# A minibinder at the strand and helix surface of HypB

The site considered here, on the bacterial hydrogenase maturation factor HypB, posed a problem of mixed chemistry. A strand offered polar backbone groups, the neighbouring helices presented largely aliphatic side chains, and the loops carried carboxylates. A partner had to cover the nonpolar surface while compensating any polar group that it deprived of water.

Target sequence: MRFEQSGVFALNFVSSPGSGKTQLLVRTISDLKDRFPISVIEGDQQTSNDAERIRATGVSALQINTGKGCHLDAHMVSRALAELTVAPSSLLFIENVGNLVCPAAFDLGEAHKVVVLSVTEGEDKPLKYPEMFAASDLMLLNKSDLLPHVEFDVGRCLANALKVNPDLQTLVVSARTGEGMAAFYAWIEARAARAAARSARAAAAK

Starting binder: QKGKVFVVYFKNKSKEEAKEILREALKEEGVEEKDYEFMGLTIIVKNKEKDGSKDYVPKKIIQIILQ

Co-folded model of the target and the binder:
């Protein structure tokens, strides 16, 4: 079952550890929660303070302990939904386990897979983990505030990602400073609106 | 400031129309075509440092949003 059919716009955030995915989610929630109902599902192999940071935003959130698992699957997400109150016409953010390999093969019913990479990682990661970048619709290159302090070639990174997936959209952002984040929010809003229009047309055709 | 991210919004424009508008705007600012690259809807404007050292920090990053 796709979340769109239930009026929910779901994003599946995937990354390696250290990308700043949780900080990015916290900032995104904080910036958007007064405009959209937001719910969060977090997959985690270990207990972390990051889950508390998301709950501190005040949105409806649930953590799934994956144990030794390196990914979420649709069954785990479905069970989590039984415990969450997910409003119609809402955003659902799924924070997957921090692994660039395992989650690529698993469709959770989400509208989009969003891969998060930081400027503190290697520019060649899209070439090393092609299945994830091929499966994703958006790449967020996070931690742009650190660019003056690292040897990271942004152009080369984006070129590598587009070589793997020519349809991939890329955005350079900083969750810490907010730089570039407005573009991400505009992307979310445009996609959510298109999904709502598709859902409305499907309902009318019945 | 080097590496600063700018966002430019276009309403009811194709990808190619938006790119052409930005090419003309960069030309008017005196930025030569060799000094920037499109990576999808992102423009990397390069630094012109003559010191021979690799400068990984772009002069600026421009991100196109089509609405």
């Amino acid at each position: 079952m796709r979340f769109e059919q239930s009026g929910v716009f779901a994003l599946n955030f995937v990354s390696s550890p250290g990308s700043g995915k949780t900080q990015l989610l916290v900032r995104t929630i904080s910036d958007l929660k007064d405009r959209f109902p937001i719910s969060v599902i977090e997959g985690d192999q270990q207990t972390s303070n990051d889950a508390e940071r998301i709950r501190a935003t005040g949105v409806s959130a649930l953590q799934i302990n994956t144990g030794k698992g390196c990914h979420l699957d649709a069954h785990m997400v479905s069970r989590a939904l039984a415990e969450l109150t997910v409003a119609p016409s809402s955003l659902l953010f799924i924070e997957n386990v921090g692994n660039l390999v395992c989650p690529a093969a698993f469709d959770l019913g989400e509208a989009h897979k969003v891969v998060v990479l930081s400027v503190t990682e290697g520019e060649d990661k899209p070439l090393k983990y092609p299945e994830m970048f091929a499966a994703s619709d958006l790449m967020l290159l996070n931690k742009s505030d650190l660019l003056p302090h690292v040897e990271f070639d942004v152009g080369r990174c984006l070129a590598n990602a587009l070589k793997v997936n020519p349809d991939l959209q890329t955005l350079v952002v900083s969750a810490r400073t907010g730089e570039g984040m407005a573009a991400f929010y505009a992307w979310i809003e445009a996609r959510a609106a298109r999904a709502a229009a598709r859902s409305a047309r499907a309902a009318a055709a019945k | 400031q080097k590496g600063k991210v700018f966002v430019v919004y276009f309403k009811n424009k194709s990808k190619e129309e938006a790119k052409e508008i930005l090419r003309e705007a960069l030309k008017e600012e005196g930025v030569e075509e060799k000094d920037y690259e499109f990576m999808g809807l992102t423009i990397i404007v390069k630094n012109k440092e003559k010191d021979g050292s690799k400068d990984y920090v772009p002069k600026k990053i421009i991100q196109i949003i089509l609405q």

All structures and outcomes below were computed by structure prediction, and none was measured in an assay. Each mutant was made from the running best, initially this 67-residue minibinder. Residues numbered up to 67 belong to the binder, and those above 100 to the target.

## Q63L

There was reason to expect that Q63L would make binding far weaker. Gln63, on the binder's fourth strand, had lain against target Leu171 and Val172 and hydrogen-bonded to the Val172 backbone. A leucine side chain cannot make that bond, a plausible cause, although the mutant could not be placed reliably.

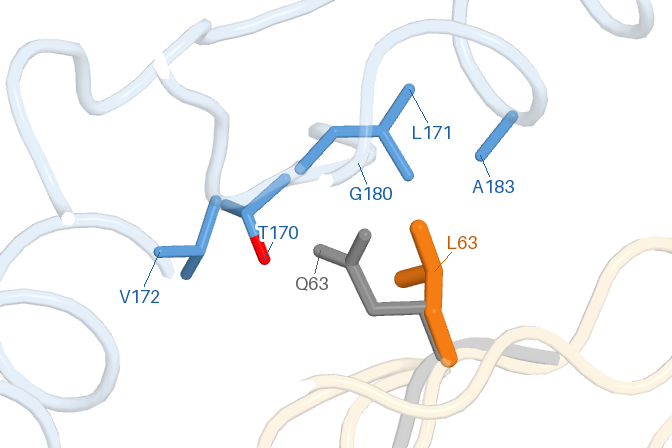
Q63L overlaid on the earlier pose, with the old side chain gray, the new one orange, and target residues including Leu171 and Val172 blue. Only one of the repeated predictions is pictured each time, with dashes for its possible hydrogen bonds; the text counts only contacts that most of the models share.

## I65P

With I65P, the binder was predicted to hold the target less strongly. Ile65, also on the fourth strand, had touched Ala183 in a target helix. No dependable complex emerged, but proline lacks an amide hydrogen and may have distorted the strand.

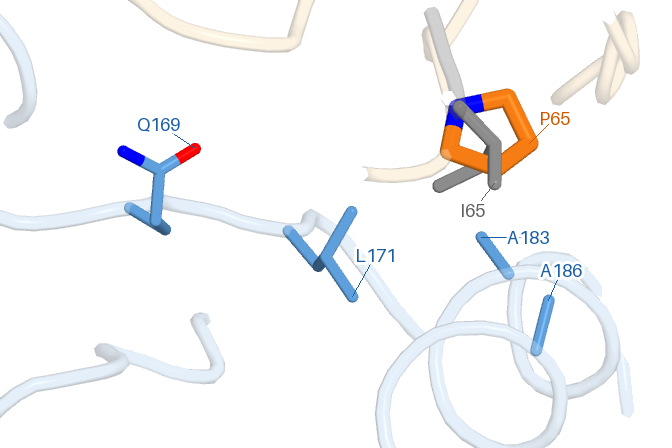
I65P beside target Leu171, Ala183 and Ala186.

## Y9T

The Y9T mutant showed essentially unchanged predicted binding and was not kept. Tyr9, on the first strand, had only grazed target Ala182, Ala183 and Ala186, so little seemed lost when threonine made no lasting contact. Elsewhere, Ile61 reached target Val154, and Ile65 reached Ala186.

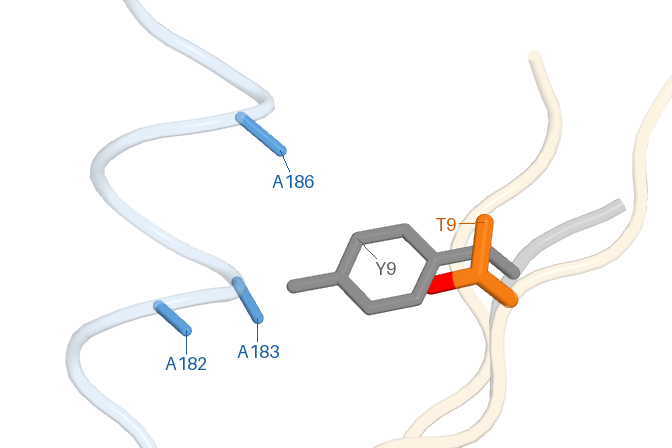
Y9T with target Ala182, Ala183 and Ala186.

## Q63Y

Benchmarked against the running best, Q63Y ranked lower for predicted binding. Its placement was uncertain, but a rigid phenol probably could not reproduce the way glutamine met the backbone of target Val172.

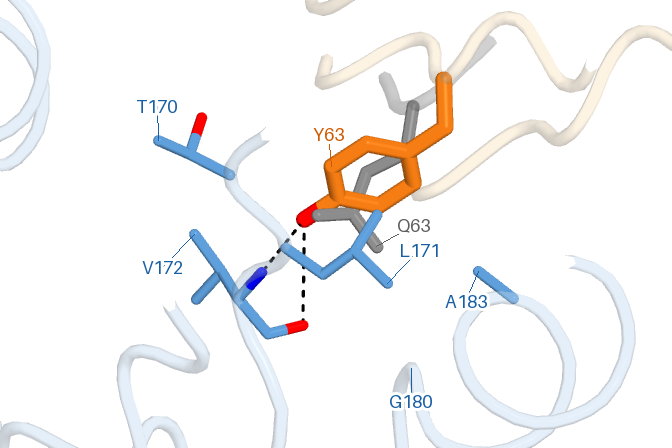
Q63Y near target Thr170, Leu171 and Val172.

## M39F

M39F was expected to strengthen binding, and it became the running best. On the second strand, phenylalanine covered the same target residues as methionine: Gly155, Leu158 and Ala159. Glycine and alanine leave a shallow patch on a helix, which may have suited a flat ring better than a flexible chain. Binder Thr42 also gained a hydrogen bond to Thr170.

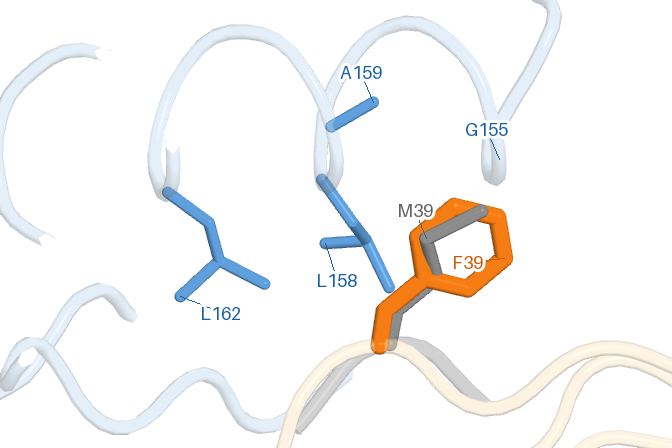
M39F with target Gly155, Leu158 and Ala159.

## Q1M

Given Q1M, the binder was predicted to bind more strongly, and the change was carried forward. The terminal glutamine had made no persistent contact, whereas methionine rested on target Leu147, presumably burying nonpolar surface. Further away, Ile64 and Leu66 gained backbone hydrogen bonds to target Gln169 and Arg194, respectively. Ile65 reached Ala186, while Gln63 lost its packing against Val172, so the benefit may not have been purely local.

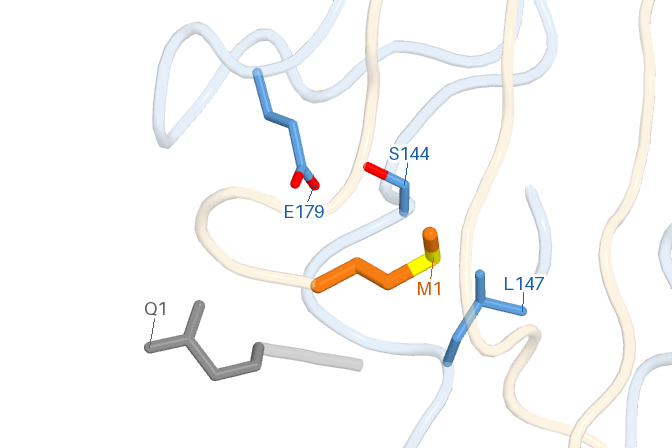
Q1M near target Ser144, Leu147 and Glu179, with the old binder overlaid on the new pose.

## Y9K

The Y9K mutant showed better computed binding and became the running best. Tyr9 by now lay against target Ala186, and lysine kept that contact, plausibly through its methylene groups. Val57 gained contact with target Leu147, and Gln63 regained its packing on Val172. The local contacts alone did not explain the preference.

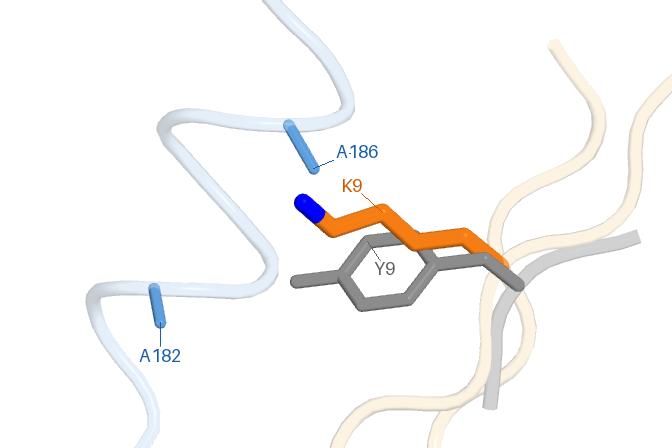
Y9K beside target Ala182 and Ala186.

## L66R

Against the running best, L66R ranked far lower for predicted binding. The backbone of Leu66, on the fourth strand, had hydrogen-bonded to target Arg194. A second arginine nearby may have brought charge repulsion, but there was no trustworthy pose in which to check this.

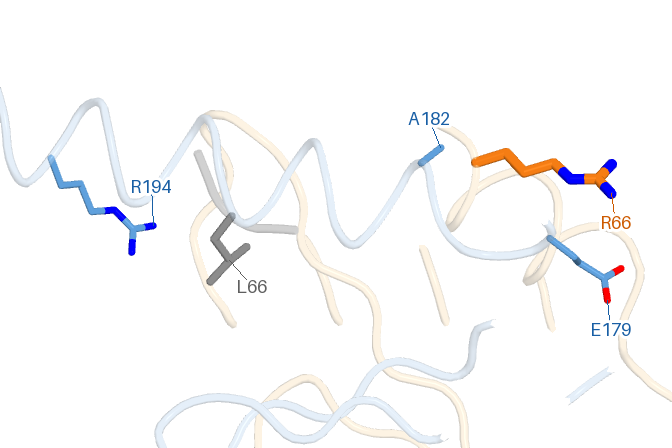
L66R overlaid on the earlier pose, with target Glu179, Ala182 and Arg194.

## T42S

There was reason to expect weaker binding from T42S. Serine preserved this third-strand residue's hydrogen bonds to target Thr170 but lost the contact with Leu158, and Gln63 slipped from its packing on Val172. Threonine's methyl group thus appeared to contribute alongside its hydroxyl.

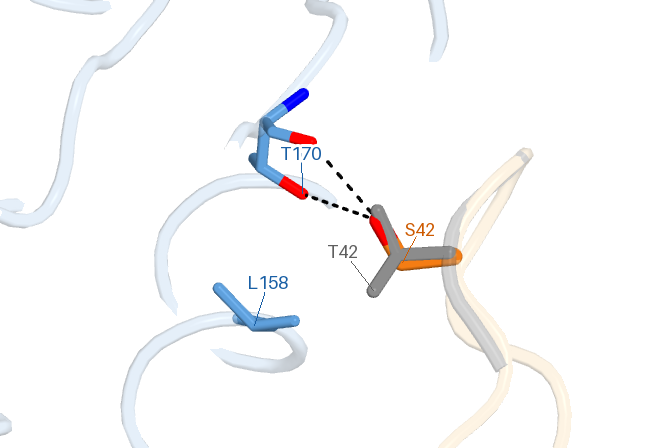
T42S with target Leu158 and Thr170.

## V5M

With V5M, the binder was predicted to bind more tightly, and this change was retained. In the running best, Val5 on the first strand had touched target Glu179 and Gly180. Methionine kept both and also reached Val172. Its greater length apparently outweighed the loss of a backbone hydrogen bond from binder Lys4 to Glu179.

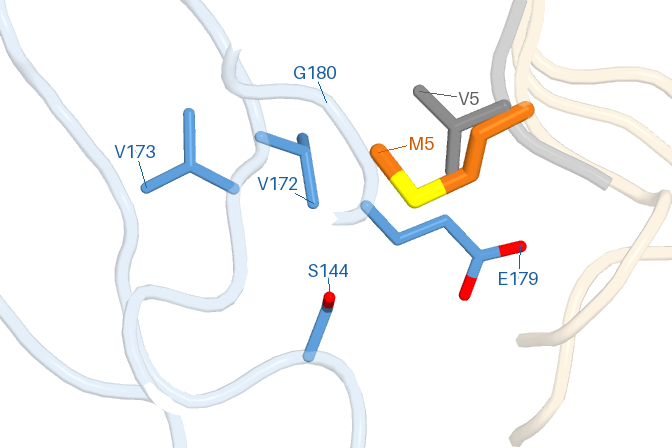
V5M among target Val172, Glu179 and Gly180.

## Q63E

The Q63E mutant showed about the same modelled binding, so glutamine stayed. Glutamate retained the contact with target Leu171 and a hydrogen bond to the Val172 backbone. Its packing shifted from Val172 to Ala183, which Ile65 ceased to touch. Similar shape and an accepting oxygen seemed to matter more here than neutrality.

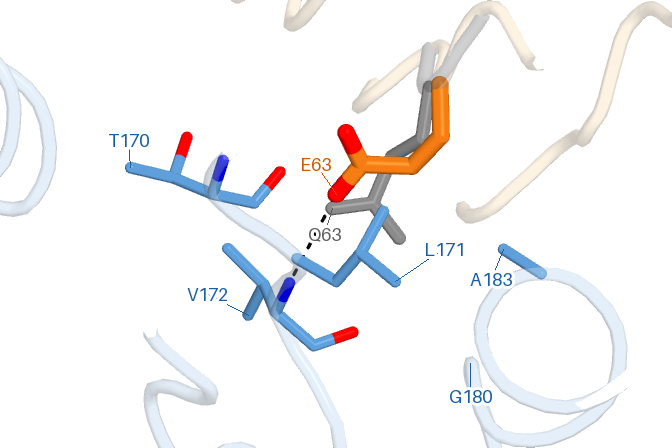
Q63E with target Leu171, Val172 and Ala183.

## K4E

Benchmarked against the running best, K4E ranked about equally for predicted binding and was set aside. Lys4, in a loop, had merely brushed target Glu179, and glutamate found no stable partner. Binder Lys54 came near the like charge of target Arg156, with no evident net cost.

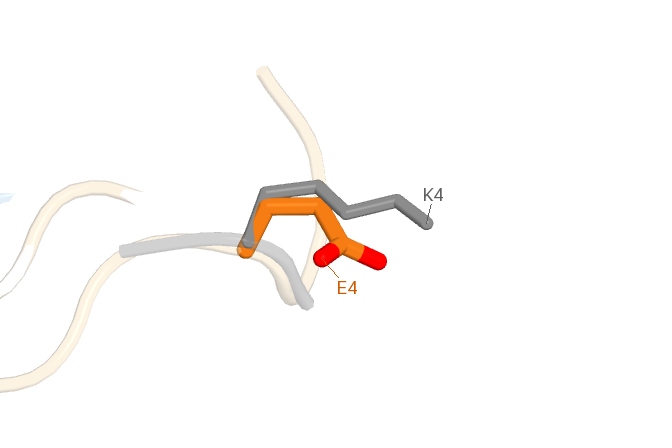
K4E, with no target residue close enough to be drawn.

## I61V

I61V was expected to make binding neither stronger nor weaker, and was not adopted. Valine kept this fourth-strand position against target Val172, while Ile44 gained contact with Leu158. The extra carbon of isoleucine appeared dispensable.

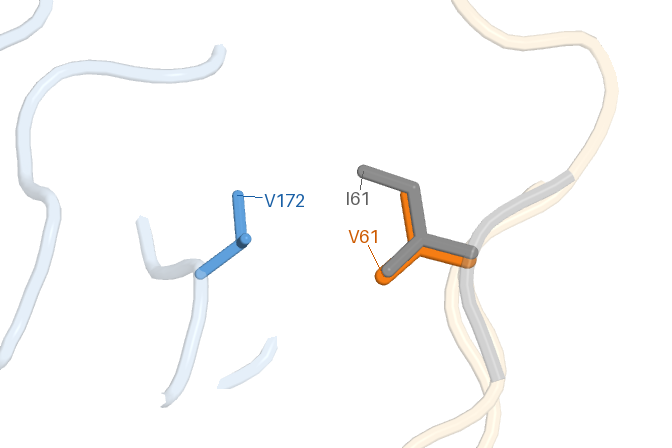
I61V beside target Val172.

## I61Q

Once changed by I61Q, the binder was predicted to bind far less strongly. Glutamine still touched target Val172 and added a hydrogen bond to its backbone, while Met5 and Gln63 reached Ala183. However, Met1, Lys2 and Gly3 all lost their backbone bonds to target Glu179. Those losses, and perhaps the cost of desolvating an amide, seemed to outweigh the gains.

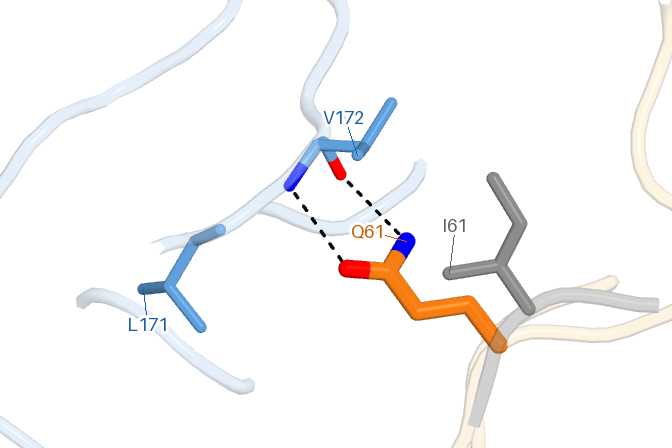
I61Q with target Leu171 and Val172.

## M5K

The M5K mutant showed far poorer predicted binding and had no reliable placement. Methionine had lain across target Val172, Glu179 and Gly180. Although lysine might have paired with the glutamate, the result suggested that this position needed nonpolar packing.

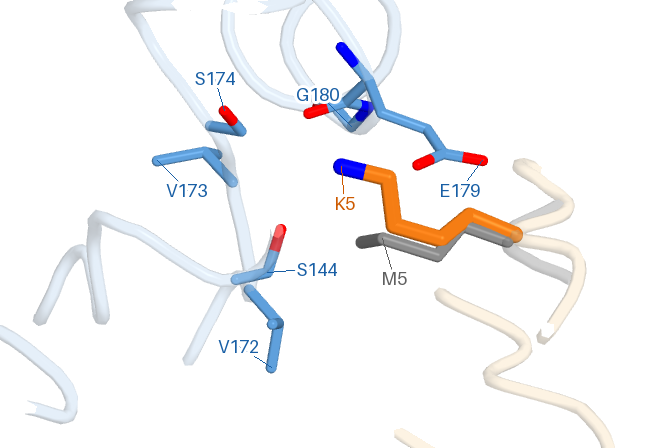
M5K overlaid on the earlier pose, near target Val172, Glu179 and Gly180.

## I65Y

Compared with the running best, I65Y ranked far lower for computed binding. Ile65 had nestled among target Leu171, Ala183, Ala186 and Trp187, of which tyrosine kept only Ala186. Lys9 also lost Ala186, Val57 lost Leu147, and Thr42 lost a hydrogen bond to Thr170. The ring was probably too large for the recess and displaced the binder.

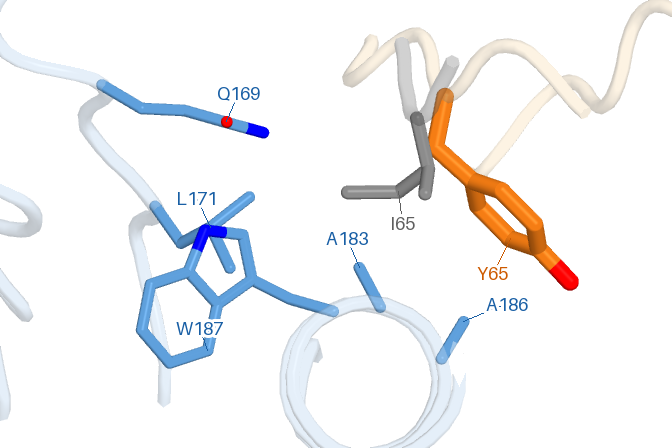
I65Y among target Leu171, Ala183, Ala186 and Trp187.

## Q63W

There was reason to expect that Q63W would weaken binding greatly. Tryptophan spread over target Leu171, Val172, Gly180 and Ala183, but bonded to the backbone of Thr170 instead of Val172. Gly3 lost its backbone bond to Glu179, Met5 left Val172, and Lys9 left Ala186. The bulky indole apparently gained its contacts at the expense of others.

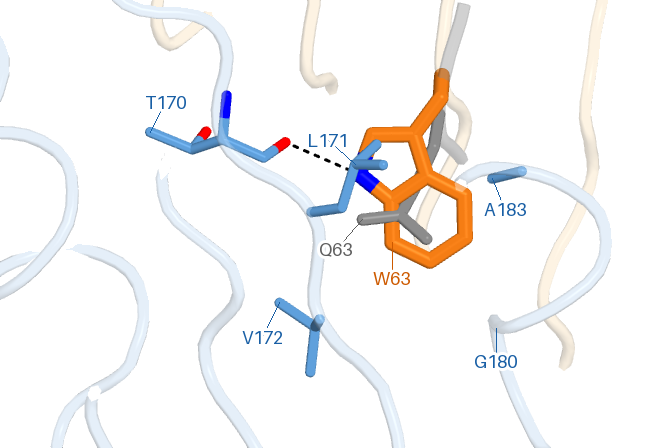
Q63W with target Thr170, Leu171, Val172, Gly180 and Ala183.

## Q1M/V5M/Y9K/M39F

The best design overall carried Q1M/V5M/Y9K/M39F. It ranked far above the start for predicted binding, and its interface was modelled with confidence.

Final sequence: MKGKMFVVKFKNKSKEEAKEILREALKEEGVEEKDYEFFGLTIIVKNKEKDGSKDYVPKKIIQIILQ

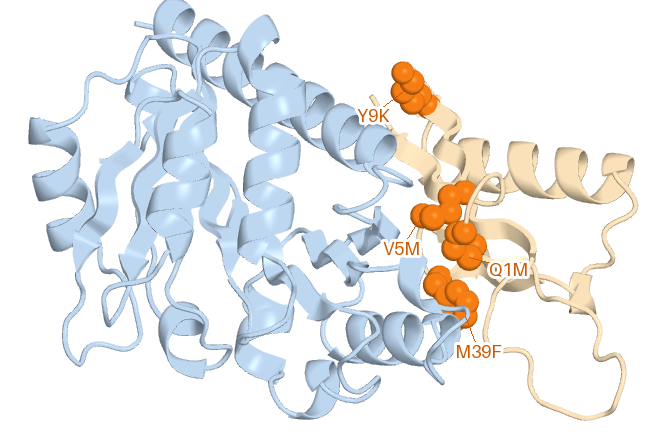
The whole final complex, with the target pale blue, the binder pale orange, and the side chains that differ from the start as orange spheres.

## What the site favored

At the target strand, the predictions favored polar side chains that could both pack and hydrogen-bond: glutamine or glutamate at binder position 63, and threonine at 42. Around them they favored nonpolar groups matched to the local shape, with Met1 on target Leu147, Met5 reaching Val172, Phe39 over Gly155, Leu158 and Ala159, isoleucine or valine at 61, and Ile65 beside Trp187. Lysine was preferred at 9, while position 4 tolerated charge reversal. Backbone bonds from the binder's termini to target Glu179, Gln169 and Arg194 supported the modelled interface, as did the packing of Tyr56 and Val57 and a salt bridge from Lys54 to target Asp153.

The predictions disfavored leucine or aromatic rings at 63, proline or tyrosine at 65, glutamine at 61, serine at 42, lysine at 5 and arginine at 66. An added hydrogen bond or a broader contact was no guarantee of better predicted binding when the surrounding interface gave way.